# Interface edits in a minibinder against a DUF4259 domain-containing protein

A loop tryptophan was the most distinctive residue of the site on the target, a DUF4259 domain-containing protein from Actinomycetes. The site also included other loops and helical stretches rich in aspartate and glutamate.

Target sequence: MGTWGSGPFDNDTAEDTLEELDEMSQRDREETVGSVFRSAVRGARSPSASVLPEEVIVAAAVVAANTPAGARVDWNEDYPSITGWLAKPISPALAASAVEGLQAALPADGWYWGGWKEPQDKAEAEWIDRITSILREVQHPVNHLETGYSP

The 94-residue minibinder met this surface with an N-terminal loop and two helices.

Starting sequence: PPRRAMNKADRAKAFEAKLEGGKAFLRDFAERKRILKALANSGKVSKEEREEAQRKHDLTIENEEEAKVYHAKQKVRRLKKDAKLDAQEKARGQ

This is the structural model for those sequences.
Amino acid sequence: MGTWGSGPFDNDTAEDTLEELDEMSQRDREETVGSVFRSAVRGARSPSASVLPEEVIVAAAVVAANTPAGARVDWNEDYPSITGWLAKPISPALAASAVEGLQAALPADGWYWGGWKEPQDKAEAEWIDRITSILREVQHPVNHLETGYSP
Amino acid sequence: PPRRAMNKADRAKAFEAKLEGGKAFLRDFAERKRILKALANSGKVSKEEREEAQRKHDLTIENEEEAKVYHAKQKVRRLKKDAKLDAQEKARGQ
């Protein structure tokens, strides 16, 4: 894992995924990110069919970057075009698929979280939570996760 | 272009760090398994605690297998990417 920061694009797998998406048409990008999320969900039942977690994170970040909330996020100065890569508005169905993909690839008790001991893991988890929040706002522009009280 | 490319020395350093991280990661799983197995067999804790330790031990085994599959996939992905870049460079040079 060649990793140089805590952002969703700060590793060699993420960079490779972005370069591949950059070379595609908008239509091919949309098909590809959708396929990544479906493969992540299928991979939860059949690990050999799974995509890499970093690929799912990148695909979800790209979807988020093409929402109004995500367009204001400083994703990475090396990829300023990412906010124009997908057709707008992002459909609730695609946003839901992205959240499902993230949850399938990154279960809370899975190896991805349980094997990390570095501060960058906490910052990465915060980035993934941020991406998830942006995507859920597309699906459900209601503040059901923020109650003002936590038992 | 404005993006800074990683030079050869930086790429080699990143590769070495990845290899060492993988070894440390697998050592952490081995230690975690050892501790949980001991707890699952301990006469000093409740039955409920032994059963939870056994569940966590089994989960750790599954997570280690998934981590090994992940590292294998990453190696294949890197080799395929290197081959693609080599082919692209060769095509541009012709």
């Amino acid at each position: 894992m060649g990793t140089w920061g805590s952002g969703p694009f700060d590793n060699d797998t993420a960079e490779d995924t972005l370069e591949e998406l950059d070379e595609m048409s908008q239509r091919d990008r949309e098909e590809t990110v959708g396929s990544v999320f479906r493969s992540a969900v299928r991979g939860a039942r059949s690990p050999s069919a799974s995509v890499l977690p970093e690929e799912v994170i990148v695909a979800a970040a790209v979807v988020a970057a093409n929402t109004p909330a995500g367009a204001r996020v400083d994703w990475n100065e090396d990829y300023p075009s990412i906010t124009g890569w997908l057709a707008k508005p992002i459909s609730p169905a695609l946003a839901a698929s992205a959240v499902e993909g993230l949850q399938a690839a990154l279960p809370a008790d899975g190896w991805y979280w349980g094997g990390w001991k570095e501060p960058q893991d906490k910052a990465e988890a915060e980035w993934i939570d941020r991406i998830t929040s942006i995507l859920r706002e597309v699906q459900h522009p209601v503040n059901h996760l923020e109650t003002g009280y936590s038992p | 272009p404005p993006r800074r490319a990683m030079n050869k020395a930086d790429r080699a350093k990143a590769f070495e760090a990845k290899l060492e991280g993988g070894k440390a990661f697998l050592r952490d799983f081995a230690e975690r398994k050892r501790i949980l197995k001991a707890l699952a067999n301990s006469g000093k804790v409740s039955k409920e605690e032994r059963e939870e330790a056994q569940r966590k031990h089994d989960l750790t085994i599954e997570n280690e297998e998934e981590a090994k599959v992940y590292h294998a996939k990453q190696k294949v992905r890197r080799l395929k990417k290197d081959a693609k870049l080599d082919a692209q460079e060769k095509a541009r040079g012709q």

All structures and binding effects described here were predicted by computation, and none was measured. Each round edited the baseline, meaning the best design so far, and was compared with it.

## 1. Leu59 to Arg

Changing Leu59 to Arg in the binder's second helix left the modelled interaction about the same. Leucine had rested against target Asp109, whereas arginine formed a salt bridge with it. Binder Arg4 and Arg77 also gained bridges to target Asp78 and Glu20, respectively. These charge pairs brought no evident benefit, and the baseline was retained.

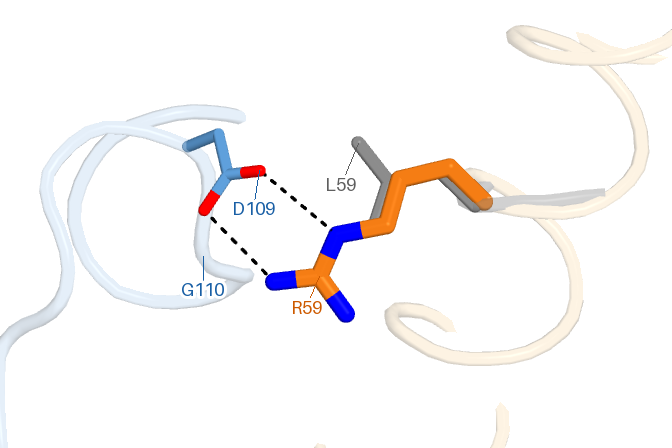
Leu59 to Arg beside target Asp109 and Gly110, with the old side chain in gray, the new one in orange and target residues in blue. Each close-up shows one of several predicted models, with close polar atoms joined by dashes; some don't hold up in repeat predictions, and the text doesn't count them.

## 2. Phe25 to Thr and Ala67 to Tyr

With Phe25 to Thr in the first helix and Ala67 to Tyr in the second, the modelled interaction became much weaker. Both original residues had lain against target Trp111. The variant could not be placed reliably, so neither edit could be singled out.

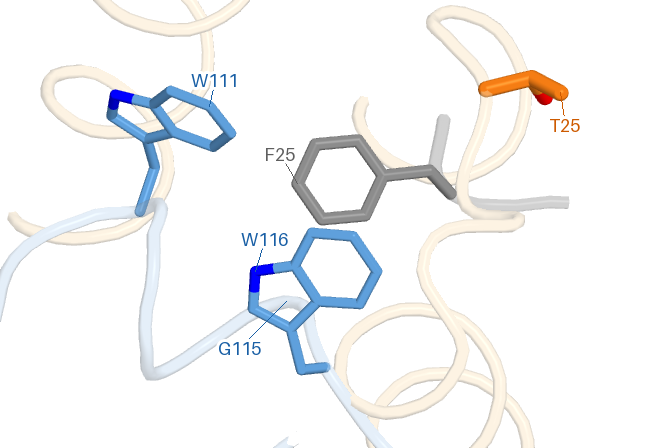
Phe25 to Thr, overlaid on the earlier pose, with target Trp111, Gly115 and Trp116.

## 3. Ala67 to Gly and His71 to Arg

Pairing Ala67 to Gly with His71 to Arg, both in the second helix, greatly weakened the modelled interaction. Alanine had touched target Trp111, while histidine had made no lasting target contact. No dependable pose emerged to show what the replacements did.

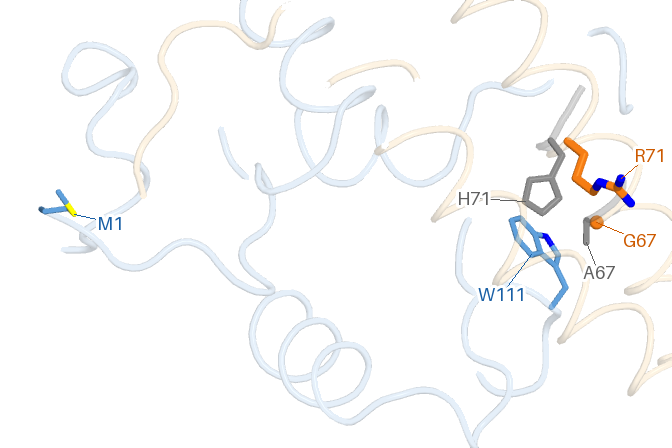
Ala67 to Gly and His71 to Arg, with target Met1 and Trp111.

## 4. Arg77 to Lys

Arg77 to Lys, in the second helix, made the modelled interaction weaker. Arginine had formed salt bridges with target Asp12 and Asp16 and a hydrogen bond with Thr13. The variant's placement was uncertain, but lysine's single amino group probably could not engage as many partners as arginine's broad guanidinium group.

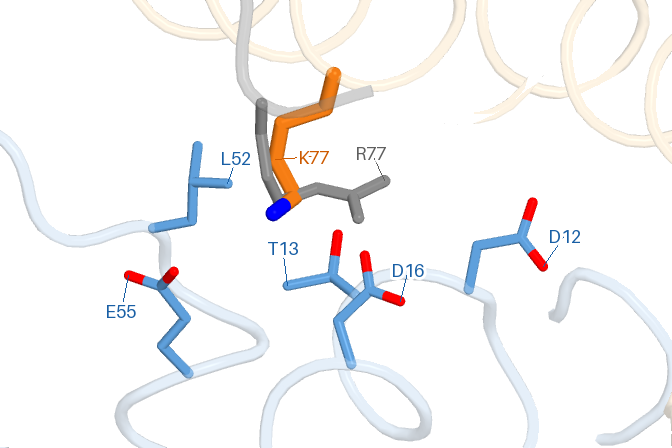
Arg77 to Lys among target Asp12, Thr13, Asp16, Leu52 and Glu55.

## 5. Ala67 to Gly

On its own, Ala67 to Gly weakened the modelled interaction. Alanine's methyl group had packed against target Trp111, which glycine only grazed, and glycine may also have loosened the helix. The loss was smaller than in round 3, suggesting that His71 to Arg had added to the damage there.

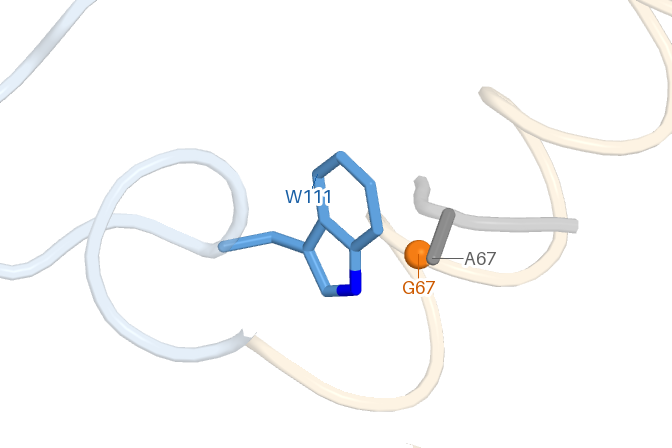
Ala67 to Gly next to target Trp111.

## 6. Ala67 to Tyr

On its own, Ala67 to Tyr strengthened the modelled interaction and entered the baseline. Tyrosine kept alanine's contact with target Trp111, probably offering the indole ring more surface, although binder Glu66 lost its contact with that residue. This pointed to Phe25 to Thr as the likely liability in round 2.

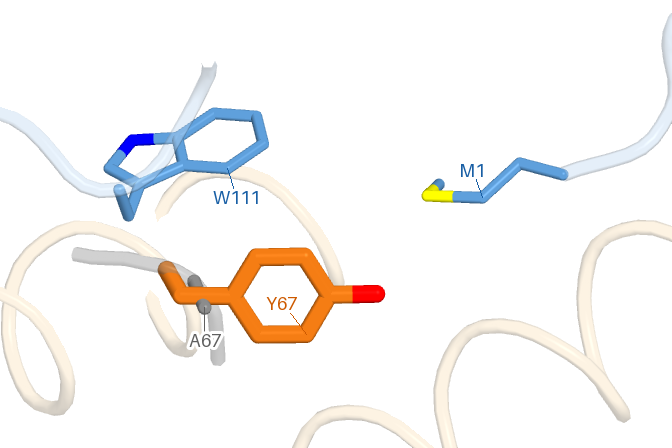
Ala67 to Tyr with target Met1 and Trp111.

## 7. Arg3 to Leu

After the edit of Arg3 to Leu in the N-terminal loop, the modelled interaction grew much stronger, and the variant became the baseline. Arginine had merely brushed target Asp78 and Tyr79. Leucine settled against target Asp12 and hydrogen-bonded to it through its own backbone.

The pose also shifted. Binder Arg4 gained salt bridges to target Glu15 and Asp78, while binder Lys18 and Lys81 lost theirs to target Asp12 and Glu19, respectively. The benefit may therefore have come from the rearrangement as well as from leucine's own contacts.

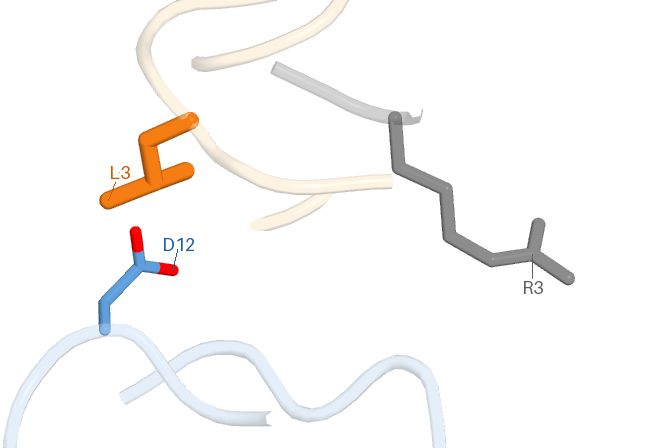
Arg3 to Leu near target Asp12, with the old binder overlaid on the new pose.

## 8. Lys18 to Arg

Lys18 to Arg, in the first helix, made little difference to the modelled interaction and was not kept. Lysine had scarcely reached target Met1, whereas arginine packed against it and hydrogen-bonded to its backbone. Contacts with a potentially mobile chain end may have been worth little.

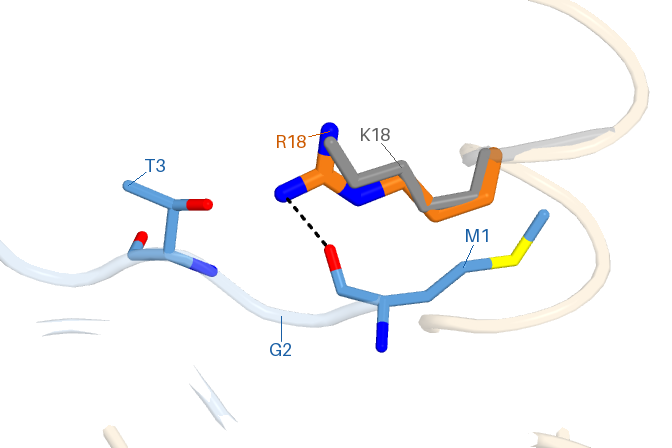
Lys18 to Arg beside target Met1, Gly2 and Thr3.

## 9. Arg4 to Pro and Tyr70 to Gln

Combining Arg4 to Pro in the loop with Tyr70 to Gln in the second helix left the modelled interaction far weaker. Arginine had bridged target Glu15 and Asp78. Tyrosine had nestled among target Leu52, Pro53, Glu54 and Trp111 and hydrogen-bonded to Glu54. Losing that ring was a plausible cause, but the variant had no reliable pose, and proline could also have distorted the loop.

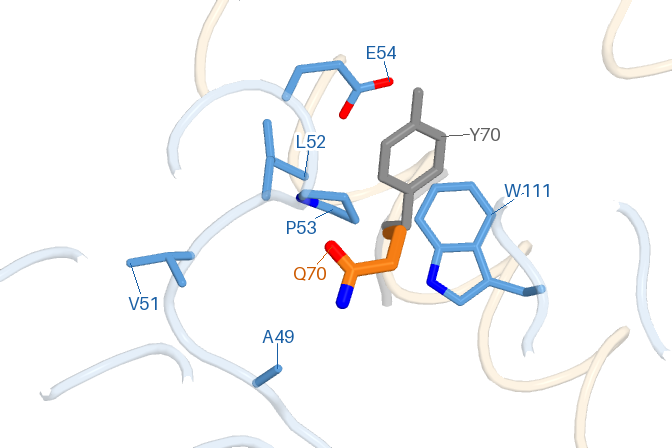
Tyr70 to Gln amid target residues including Leu52, Pro53, Glu54 and Trp111.

## 10. Thr60 to Ile and Glu66 to Asp

Two second-helix edits, Thr60 to Ile and Glu66 to Asp, sharply weakened the modelled interaction. Threonine had leaned on target Trp116, but isoleucine found no consistent partner. Glutamate had reached target Pro47, whereas the shorter aspartate only skimmed Trp111. Either loss could have contributed.

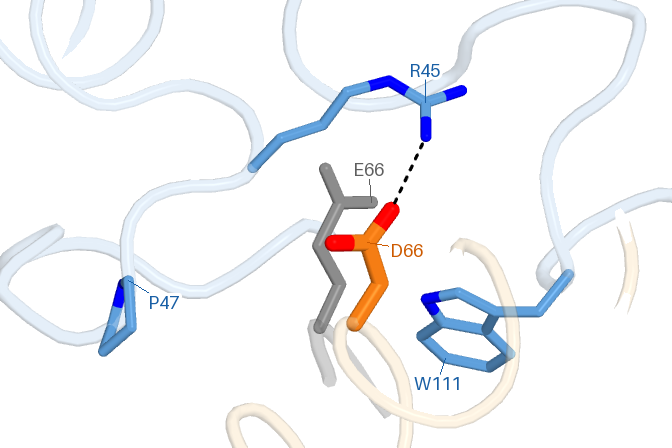
Glu66 to Asp with target Arg45, Pro47 and Trp111.

## 11. Arg4 to Ser and Arg78 to Phe

With Arg4 to Ser in the loop and Arg78 to Phe in the second helix, the modelled interaction held roughly steady, and the baseline stood. Serine gave up the bridges to target Glu15 and Asp78, and phenylalanine did not maintain arginine's contact with target Met1. The contacts did not explain why these losses were tolerated.

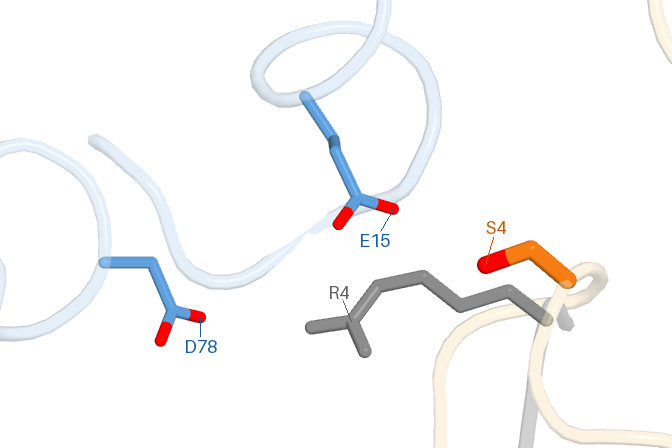
Arg4 to Ser near target Glu15 and Asp78.

## 12. Arg4 to Lys

Arg4 to Lys produced a weaker modelled interaction. Lysine kept the charge but neither salt bridge, making only glancing contact with target Glu15, Glu19 and Tyr79. Since serine had also lacked those bridges, the accompanying loss of the hydrogen bond from binder Leu3 to target Asp12 may have mattered more.

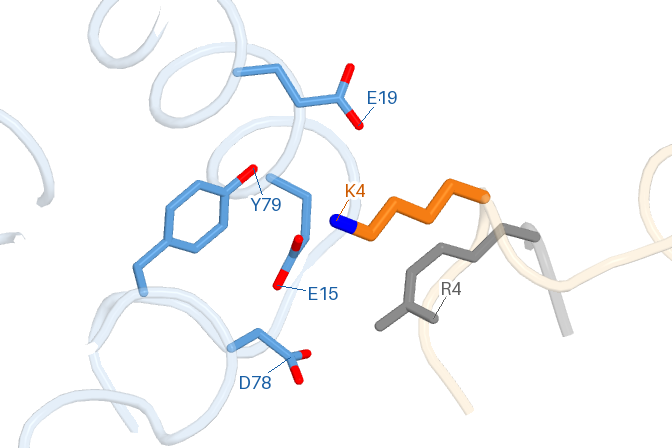
Arg4 to Lys with target Glu15, Glu19, Asp78 and Tyr79.

## 13. Arg32 to Asp and Arg77 to Thr

When Arg32 to Asp in the first helix accompanied Arg77 to Thr, the modelled interaction weakened. Aspartate replaced a like-charge encounter with target Lys117 by a salt bridge. Threonine, however, lost the bridges that Arg77 made to target Asp16 and Glu55 in this baseline, and binder Leu3 again lost its hydrogen bond. Together with round 4, this suggested a need for arginine at position 77, though the two edits were not separated.

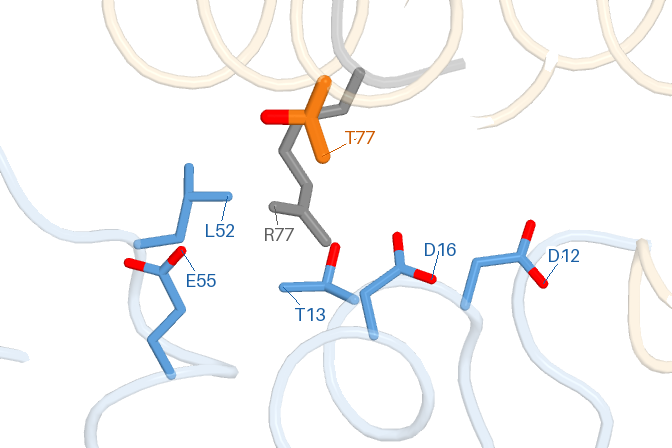
Arg77 to Thr among target Asp12, Thr13, Asp16, Leu52 and Glu55.

## 14. Phe25 to Arg and Arg78 to Phe

Phe25 to Arg together with Arg78 to Phe gave a stronger modelled interaction, and both were carried forward. Binder position 25 exchanged packing against target Trp111 for a hydrogen bond to its backbone, plausibly beyond the reach of the threonine tried earlier. Phe78 lay against target Met1, as arginine had. Elsewhere, target Arg45 gained a hydrogen bond with binder Asn63 and a salt bridge with binder Glu66. Round 11 hinted that Phe78 added little, but neither edit was tested alone.

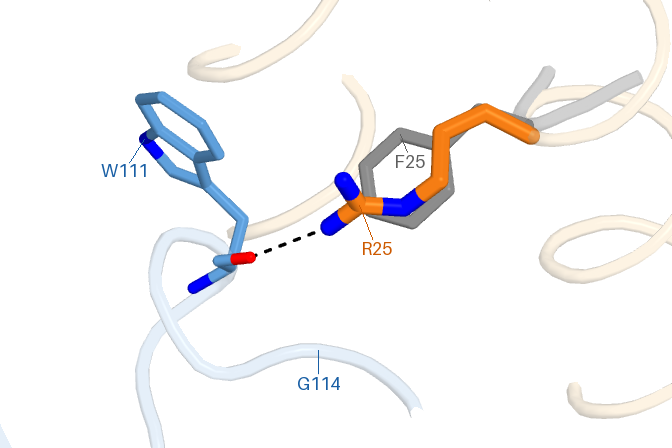
Phe25 to Arg beside target Trp111 and Gly114.

## 15. Arg4 to Ser and Glu66 to Gln

Under Arg4 to Ser and Glu66 to Gln, the modelled interaction lost strength. Serine again abandoned the bridges to target Glu15 and Asp78. Glutamate had touched target Arg45, Ser46, Pro47 and Trp111, but neutral glutamine retained only Trp111. Because Ser4 had been tolerated before, the missing salt bridge to Arg45 seemed the likelier cause.

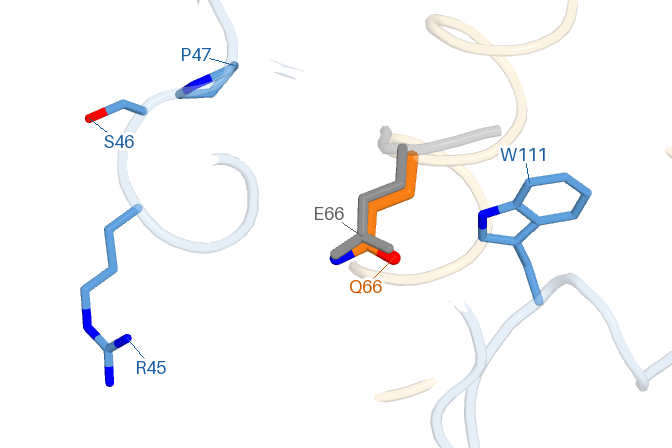
Glu66 to Gln with target Arg45, Ser46, Pro47 and Trp111.

## 16. Asn63 to Arg

Changing Asn63 to Arg in the second helix weakened the modelled interaction. Arginine kept the hydrogen bond to the backbone of target Asp109 and added a salt bridge to that residue, but lost asparagine's contacts with target Arg45 and Trp111. Binder Glu66 also lost its bridge to Arg45, which the bulky new cation may have repelled.

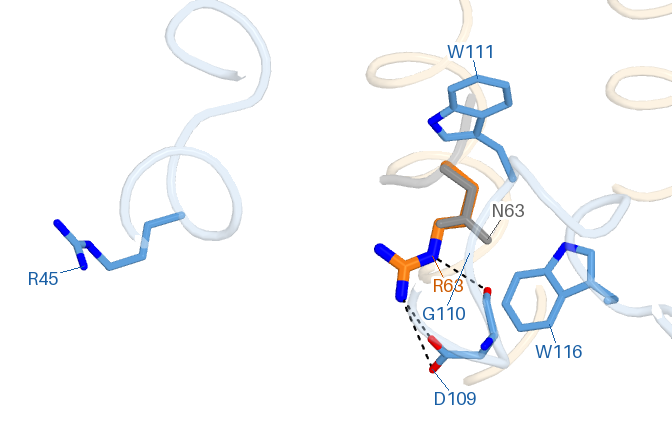
Asn63 to Arg among target Arg45, Asp109, Gly110, Trp111 and Trp116.

## Final design and target preferences

The round 14 design was the best overall, with a modelled interaction far stronger than at the start and a confidently predicted interface. It carried Arg3 to Leu, Phe25 to Arg, Ala67 to Tyr and Arg78 to Phe.

Final sequence: PPLRAMNKADRAKAFEAKLEGGKARLRDFAERKRILKALANSGKVSKEEREEAQRKHDLTIENEEEYKVYHAKQKVRFLKKDAKLDAQEKARGQ

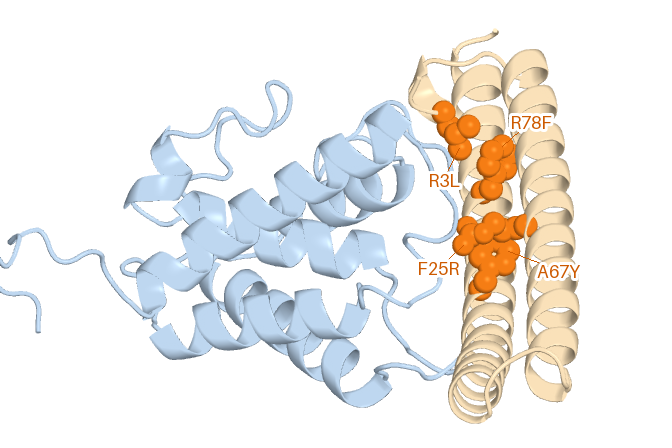
The final complex, with the target in pale blue, the binder in pale orange and side chains that differ from the start as orange spheres.

The predictions favored a binder that surrounded target Trp111, with tyrosines at positions 67 and 70 and a long side chain at 25, best as arginine paired with Phe78. They also favored a compact amide at 63 and glutamate at 66 facing target Arg45, arginine at 77 for target Asp16 and Glu55, and leucine at 3 against target Asp12.

Extra contacts from arginine at binder positions 18 or 59 offered no predicted gain. The predictions argued against glycine at 67, arginine at 63 and lysine in place of arginine at 4 or 77. With less certainty, because those edits came in pairs, they also disfavored threonine at 25 or 77, arginine at 71, removing the ring at 70, and shortening or neutralizing Glu66.